Mutational trials of a minibinder against a GerMN domain-containing protein

The binder covers a mixed surface on a GerMN domain-containing protein from Lachnospiraceae. One side is formed by strands and the loop between them, the other by helical and loop segments presenting tryptophan, phenylalanine, threonine and glycine. Several glutamates give the site an acidic character.

Target sequence: MNKKIVLLIYCSTLLALAGCEQKESVQEFQQENEIVQQESLNENSEVKEEAVAVYVYKIDTHSGERITEVKECEELNEAVVWELLKDAEIVPKESSVLAFEEKGNRLELDVDVAFGDWLRSFGTTGEREIISCVVNTYLDAYKAEEIKLTEEGQVLCTGHAEYAEYLRKFE

The starting design is a 65-residue minibinder that meets this surface mainly through its first helix.

Starting sequence: QNNVYFKDGKYYVDGVAFKSIFIAIYYEILLHKLKVAQKKGDEEEVKKLEKKIKEHEKKFGKKVQ

Folding the sequences together gives this model.
Amino acid sequence: MNKKIVLLIYCSTLLALAGCEQKESVQEFQQENEIVQQESLNENSEVKEEAVAVYVYKIDTHSGERITEVKECEELNEAVVWELLKDAEIVPKESSVLAFEEKGNRLELDVDVAFGDWLRSFGTTGEREIISCVVNTYLDAYKAEEIKLTEEGQVLCTGHAEYAEYLRKFE
Amino acid sequence: QNNVYFKDGKYYVDGVAFKSIFIAIYYEILLHKLKVAQKKGDEEEVKKLEKKIKEHEKKFGKKVQ
């Protein structure tokens, strides 16, 4: 639990703070934490202008563990998440997202050849980590179950794997 | 190529041994960033990465012979 779960504990601590809510539990009974929502009900759109929290999967060089790092964004979109992954050094700064689609609990993310070439330069262990961080970051940000990755509209392939299927969150 | 591999309880990248798989993967990331910067002739990024690589080796790595 300790060493391998440090990422989970860190992530859990951040989640416990937020109130990244399921959509229905906000019924505003709670006078202390929910008063702001009730008052603004008043409820014009202003309640909704708070930053979006994205939990970026990365390697922490201080602990030597995989962690999530919380980043606040003014809005959530696929390009914002990709930029955060660049800042985390998971994807190269010259890479970009070409297309993105939400289909219920599924995501489809098309990336450019700069990412594909980056990914192909790694061995199996590094490739898996890169893919895991990309997949988990997007799935958590969009609260989705599965994501399909493509490169330039084609199946993303490396010397170790063919990413033809929807991927679930990596452990 | 200098991919991460595991032998005798340690993770190796480019002749450097690490105790943590993720620290070794980050070293591999730094090496690939350096290759990209060198190919582009981005001398400022090359120097920055060479410094980061040396610091990472010093802090976490053990050179093998």
């Amino acid at each position: 639990m300790n060493k391998k779960i440090v990422l989970l504990i860190y992530c859990s601590t951040l989640l416990a703070l937020a109130g990244c809510e399921q959509k229905e539990s906000v019924q505003e009974f709670q006078q202390e934490n929910e008063i702001v929502q009730q008052e603004s009900l008043n409820e014009n759109s202003e309640v909704k202008e708070e930053a979006v929290a994205v939990y970026v999967y990365k390697i922490d060089t201080h602990s030597g563990e995989r962690i999530t790092e919380v980043k606040e964004c003014e809005e959530l979109n696929e390009a914002v998440v990709w930029e955060l992954l660049k800042d985390a050094e998971i994807v190269p700064k010259e890479s970009s997202v070409l297309a993105f689609e939400e289909k219920g609990n599924r995501l489809e993310l098309d990336v450019d050849v700069a990412f594909g070439d980056w990914l192909r330069s790694f061995g199996t262990t590094g490739e898996r980590e890169i893919i895991s961080c990309v997949v988990n970051t997007y799935l958590d940000a969009y609260k989705a179950e599965e994501i399909k990755l493509t490169e330039e509209g084609q199946v993303l392939c490396t010397g170790h794997a063919e990413y033809a299927e929807y991927l679930r969150k990596f452990e | 190529q200098n991919n991460v591999y595991f032998k005798d309880g340690k993770y190796y990248v480019d002749g450097v041994a690490f105790k943590s798989i993720f620290i070794a993967i980050y070293y591999e990331i730094l090496l690939h960033k350096l290759k990209v910067a060198q190919k582009k002739g981005d001398e400022e990024e090359v120097k920055k990465l060479e410094k980061k690589i040396k610091e990472h080796e010093k802090k976490f790595g053990k050179k093998v012979q």

All structures and binding outcomes here come from computed models of the complex, not from measurement. Each trial is made from, and compared with, the best design so far, called the parent.

Trial 1 is V4H/I23H/I25L/F60H. Binder Val4 touches target Thr125, binder Ile23 meets target Thr61 and Gly64, and binder Ile25 covers target Ile59, Thr125, Gly126 and Glu129. Binder Phe60 only grazes target Thr61. The variant is predicted to bind far more weakly. It has no reliable pose, and no single mutation can be blamed.

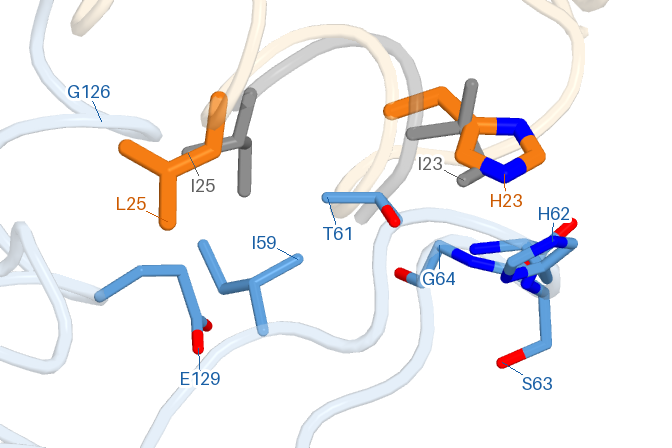
I25L and I23H near target Ile59, Thr61, Gly64 and Glu129, with old side chains gray, new ones orange and target residues blue. Dashes in these pictures mark polar contacts in a single prediction; the description keeps to bonds found in a majority of the models.

Trial 2, F22I, replaces a first-helix ring lying against target Ile59, Glu65, Arg66 and Glu129. Predicted binding is much weaker, and the binder's placement becomes uncertain. Isoleucine is also hydrophobic, so the ring's breadth or flatness probably matters.

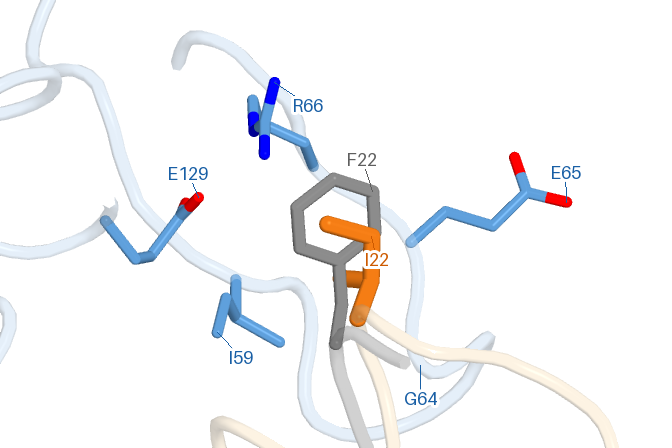
F22I beside target Ile59, Glu65, Arg66 and Glu129.

Trial 3 combines I21R/L30F/E45Y/K59R. Binder Ile21 rests on target Thr125, while the other three residues only skim the target: Leu30 at Glu89, Glu45 at Lys93, and Lys59 at Thr61 and His62. This design is predicted to bind far more weakly and has no dependable pose. A charge in place of Ile21 may spoil a nonpolar contact, but that mutation is not tested alone.

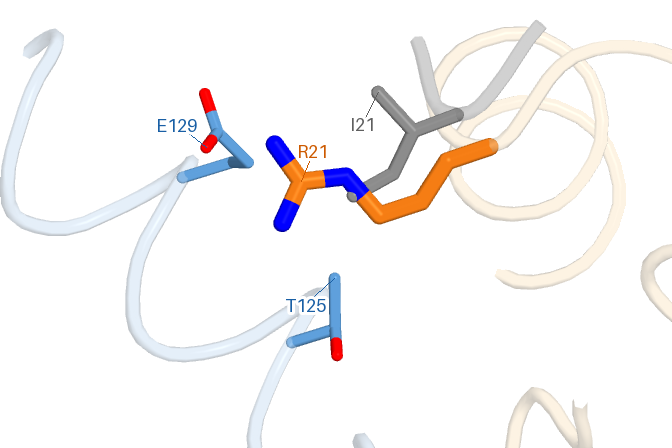
I21R near target Thr125 and Glu129.

Trial 4, F22K, returns to the ring that meets target Ile59, Glu65, Arg66 and Glu129. The lysine variant is predicted to bind much more weakly, with no settled placement. The nearby glutamates apparently cannot make a positive charge worth the loss of aromatic packing.

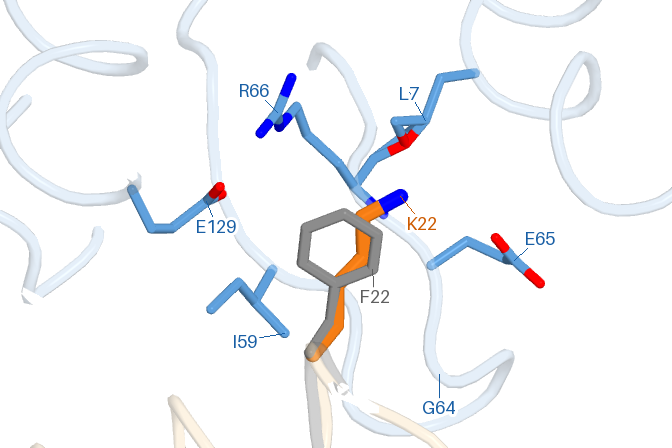
F22K laid onto the parent's pose, near target Ile59, Glu65, Arg66 and Glu129.

Trial 5 makes V4T in the binder's N-terminal loop, where valine touches target Thr125. Predicted binding weakens sharply. Threonine keeps the same partner, so the contacts do not explain the loss.

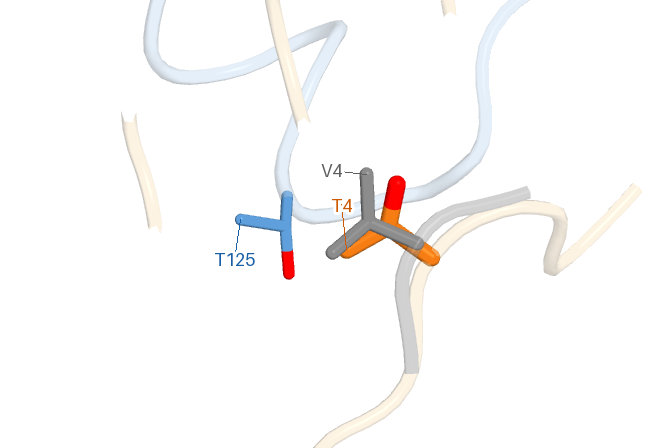
V4T beside target Thr125.

Trial 6 is N3Q/V4L/I25V/K59R. Binder Asn3 hydrogen-bonds to the backbone of target Gly123, binder Val4 and Ile25 share target Thr125, and binder Lys59 skims target Thr61 and His62. The combination is predicted to bind far more weakly. The new Gln3 bonds to the backbone of target Phe122 and the new Arg59 to target His62. Binder Leu4 still reaches target Thr125, but binder Val25 does not. Poorer packing may outweigh the added bond.

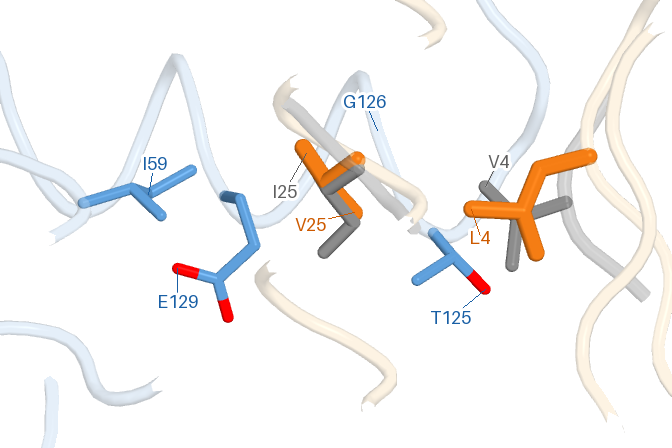
I25V and V4L near target Ile59, Thr125, Gly126 and Glu129.

Trial 7, H56F, changes a second-helix histidine in marginal contact with target Thr61. The variant is predicted to bind more tightly and becomes the parent. Binder Phe56 now rests against that threonine, whose methyl group probably suits a nonpolar ring better than a polar imidazole.

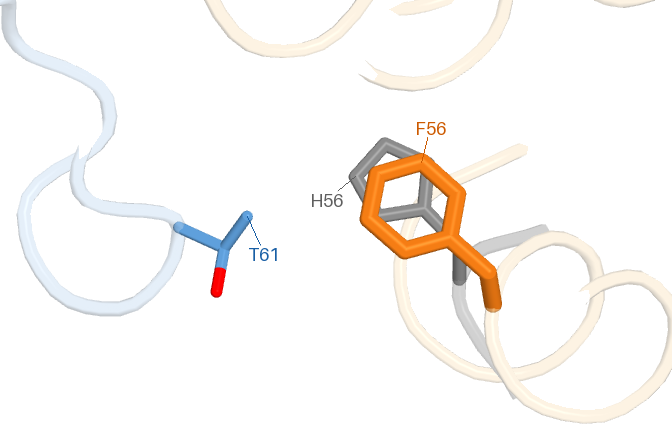
H56F beside target Thr61.

Trial 8 makes K40R at a first-helix lysine that lies against target Glu94 and forms a salt bridge with it. Predicted binding is essentially unchanged, and the parent stays. Arginine keeps the bridge, suggesting that either positive side chain serves.

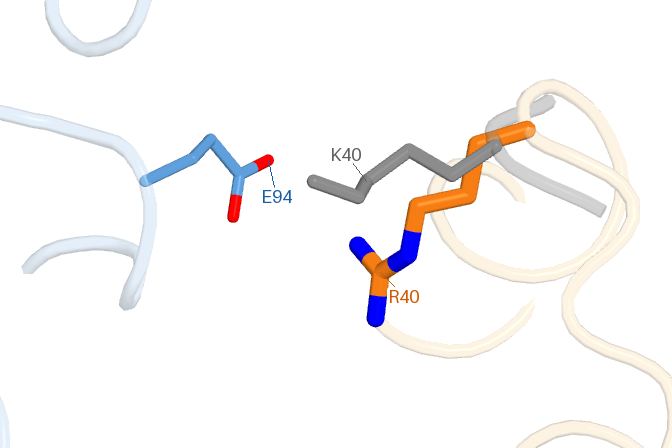
K40R beside target Glu94.

Trial 9 is N3Y/F22Y/H32K/K40R. Binder Asn3 bonds to target Gly123, binder Phe22 lies among target Ile59, Glu65, Arg66 and Glu129, and binder Lys40 pairs with target Glu94. Binder His32 touches target Trp118, Ser121 and Phe122, hydrogen-bonding to the serine. This design is predicted to bind more tightly, and all four mutations are carried forward. Binder Tyr22 and Lys32 keep their predecessors' packing partners, and Arg40 keeps the bridge. Binder Tyr3 loses the hydrogen bond, while Lys32 retains only the one to the serine's backbone. These contacts offer no clear cause for the gain, which belongs to the group.

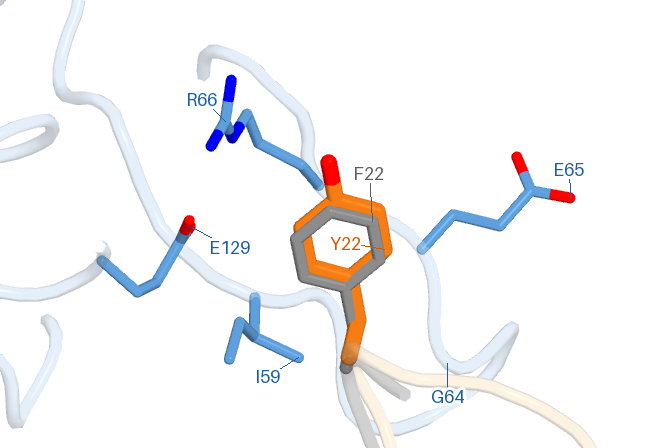
F22Y among target Ile59, Glu65, Arg66 and Glu129.

Trial 10, V4Y, enlarges the loop residue touching target Thr125. Weaker binding is predicted. Tyrosine keeps that contact and binder Ile29 gains one with target Ile130, but binder Tyr3 and Ile25 lose target Gly123 and Gly126, respectively. The ring may nudge its neighbors out of place.

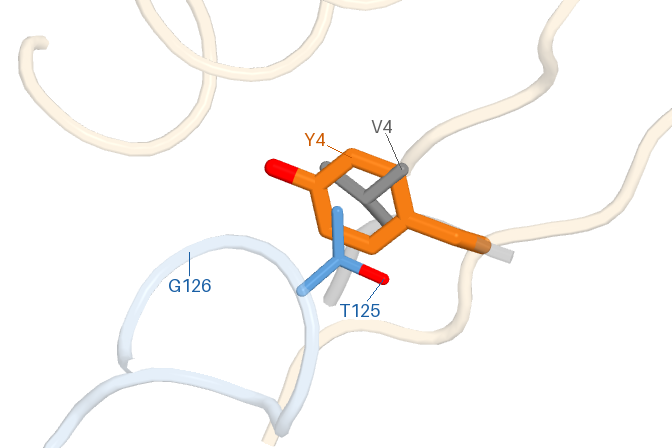
V4Y near target Thr125 and Gly126.

Trial 11, Y3F, removes the hydroxyl from the ring resting on target Gly123. The variant is predicted to bind about as tightly as the parent, which is retained. Phenylalanine preserves the contact, although binder Ile25 loses target Gly126. The hydroxyl appears dispensable.

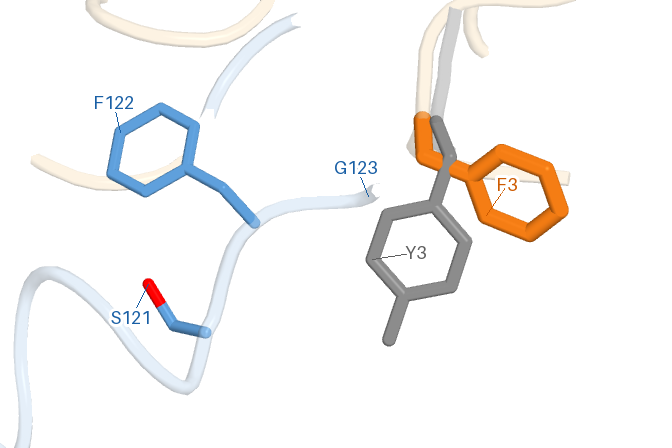
Y3F near target Ser121, Phe122 and Gly123.

Trial 12 is I23Y/E28M/I29L/K32R. Binder Ile23 touches target Gly64, and binder Glu28 meets target Phe122 and bonds to the backbone of Gly123. Binder Ile29 and Lys32 both lie against target Trp118 and Phe122. Predicted binding is far weaker. With no trustworthy pose, the cause cannot be located.

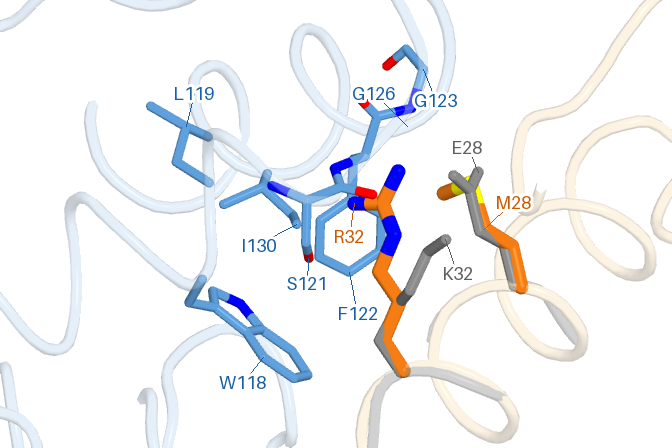
K32R and E28M laid onto the parent's pose, near target Trp118, Ser121, Phe122 and Gly123.

Trial 13 makes Y26W/E28M/K32E/K33L. Binder Tyr26 hydrogen-bonds to target Glu89, with which binder Lys33 forms a salt bridge. Binder Glu28 and Lys32 bond to the target backbone at Gly123 and Ser121. The variant is predicted to bind much more weakly. The pose shifts and all four interactions disappear, although binder Glu32 bonds to the serine's side chain. New contacts, including binder Trp26 with target Lys58 and binder Glu45 with target Lys93, seem unable to replace them.

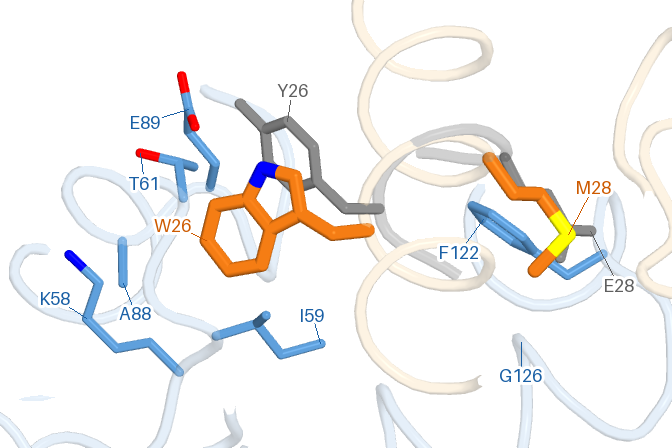
Y26W and E28M near target Lys58, Ile59, Thr61, Glu89 and Phe122.

Trial 14 is V4L/Y22H/I25F/V36L. Binder Tyr22 and Ile25 share target Ile59 and Glu129, binder Val4 touches target Thr125, and binder Val36 grazes target Glu94. Much weaker binding is predicted. Binder His22 no longer reaches target Glu129, binder Phe25 exchanges target Thr125 for Phe122 and Ile130, and binder Leu36 meets target Trp118. Binder Glu28 also loses its backbone bond, possibly because the bulkier Phe25 crowds it.

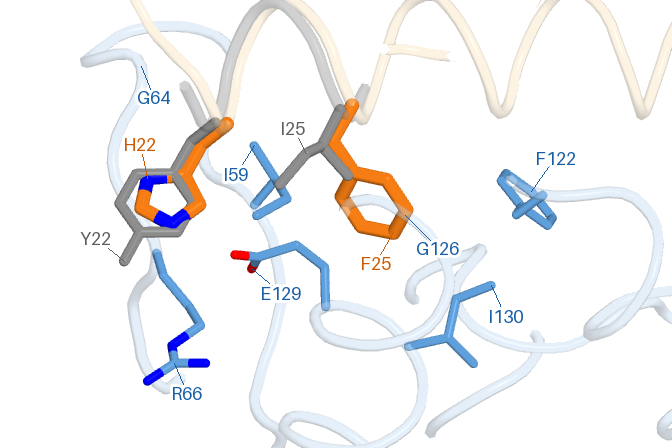
Y22H and I25F near target Ile59, Arg66, Phe122, Glu129 and Ile130.

Trial 15, K32Y, replaces the lysine spanning target Trp118, Ser121 and Phe122. This variant is predicted to bind far more weakly. Tyrosine loses both the contact with target Phe122 and the bond to the Ser121 backbone. Unlike histidine or lysine, it probably cannot place its donor group correctly.

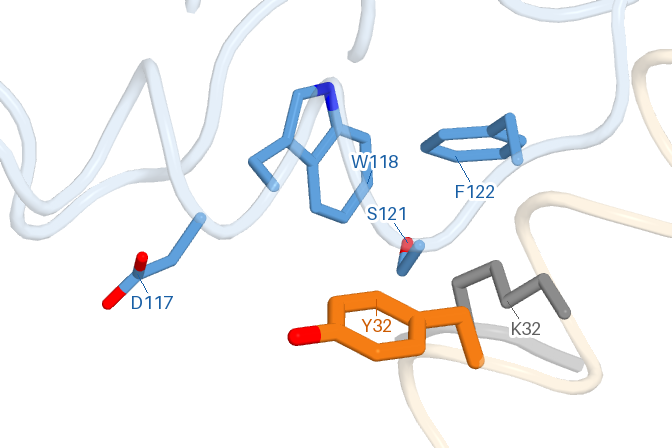
K32Y near target Trp118, Ser121 and Phe122.

Trial 16 makes Y26H, where tyrosine covers target Ile59 and Thr61 and bonds to Glu89. The design is predicted to bind more weakly. Histidine keeps the first two partners but loses the glutamate, likely because it is too short.

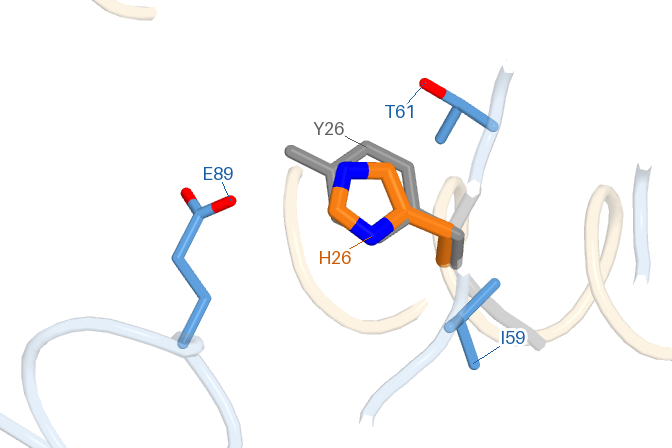
Y26H beside target Ile59, Thr61 and Glu89.

Trial 17 is S20A/I23Y/Y26L/F60H. Binder Ser20 bonds to the backbone of target Gly64, which binder Ile23 also touches. Binder Tyr26 bonds to target Glu89, and binder Phe60 skims target Thr61 and His62. Predicted binding falls steeply, leaving the pose uncertain. Removing two bonding hydroxyls may contribute, as may the added bulk at binder position 23.

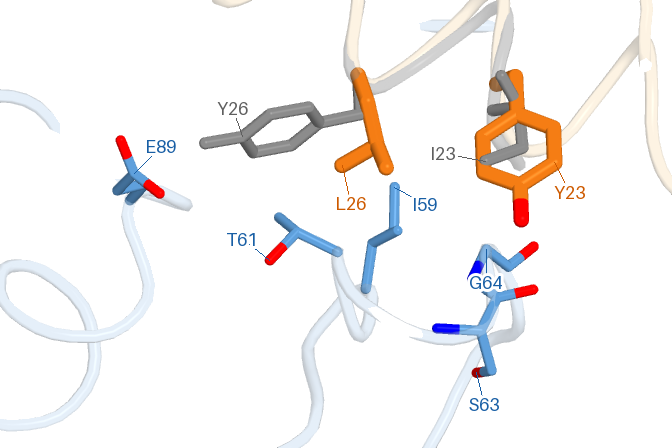
Y26L and I23Y laid onto the parent's pose, near target Ile59, Thr61, Gly64 and Glu89.

Trial 18, E28S, shortens the glutamate that lies along target Phe122 and bonds to the Gly123 backbone. The variant is predicted to bind far more weakly. Serine scarcely reaches the phenylalanine and loses the bond, suggesting that this position needs length as well as polarity.

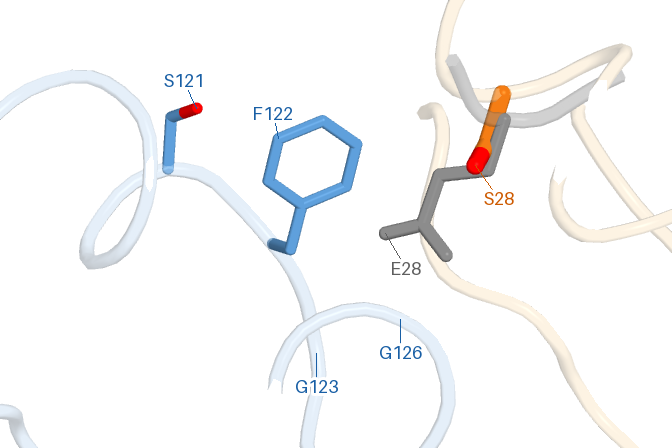
E28S near target Phe122 and Gly123.

Trial 19, I23S, changes the first-helix isoleucine resting on target Gly64. Tighter binding is predicted, and the mutation is kept. Binder Ser23 bonds to that glycine's backbone through both its own backbone and its hydroxyl. Binder Ser20 switches its bond from target Gly64 to Glu65, binder Phe56 gains target Gly64, and binder Lys59 bonds to the backbone of target His62. The small side chain probably lets the two proteins approach more closely.

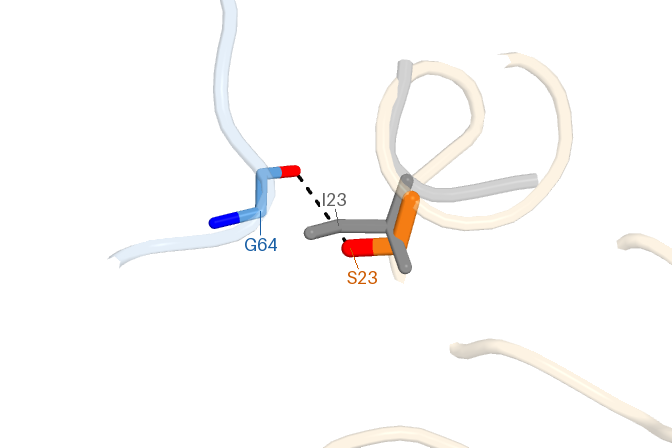
I23S beside target Gly64, with the old binder laid onto the new pose.

The best design overall carries N3Y/F22Y/I23S/H32K/K40R/H56F. It is predicted to bind far more tightly than the starting design, and its interface is modeled with confidence.

Final sequence: QNYVYFKDGKYYVDGVAFKSIYSAIYYEILLKKLKVAQKRGDEEEVKKLEKKIKEFEKKFGKKVQ

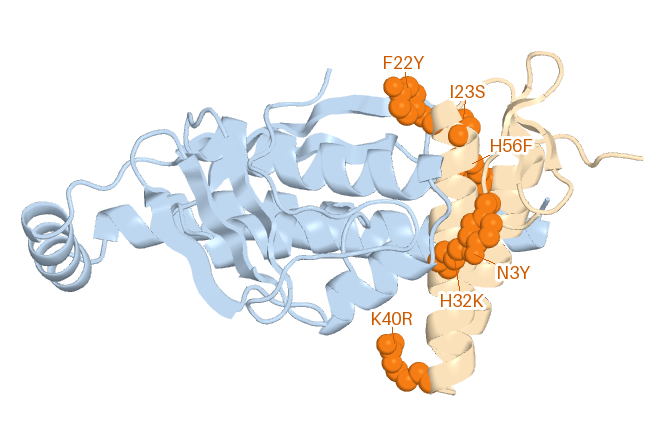
The final complex, with the target pale blue, the binder pale orange and side chains that differ from the start as orange spheres.

The predictions favor a binder whose first helix combines close packing with hydrogen bonds to the target's backbone. On the strand side, they favor phenylalanine or tyrosine at binder position 22, serine at 23 facing target Gly64, and tyrosine at 26 reaching target Glu89. Around target Phe122, they favor glutamate at binder position 28 and a donor such as lysine or histidine at 32. Binder Val4 is preferred against target Thr125, and binder Phe56 against target Thr61. Binder position 3 accepts tyrosine or phenylalanine, and position 40 lysine or arginine. Keeping binder Ile21, Ile25, Ile29 and Lys33 is consistent with the predictions, although these are changed only in groups. The clearest things to avoid are isoleucine or lysine at 22, histidine at 26, serine at 28, tyrosine at 32, and threonine or tyrosine at 4.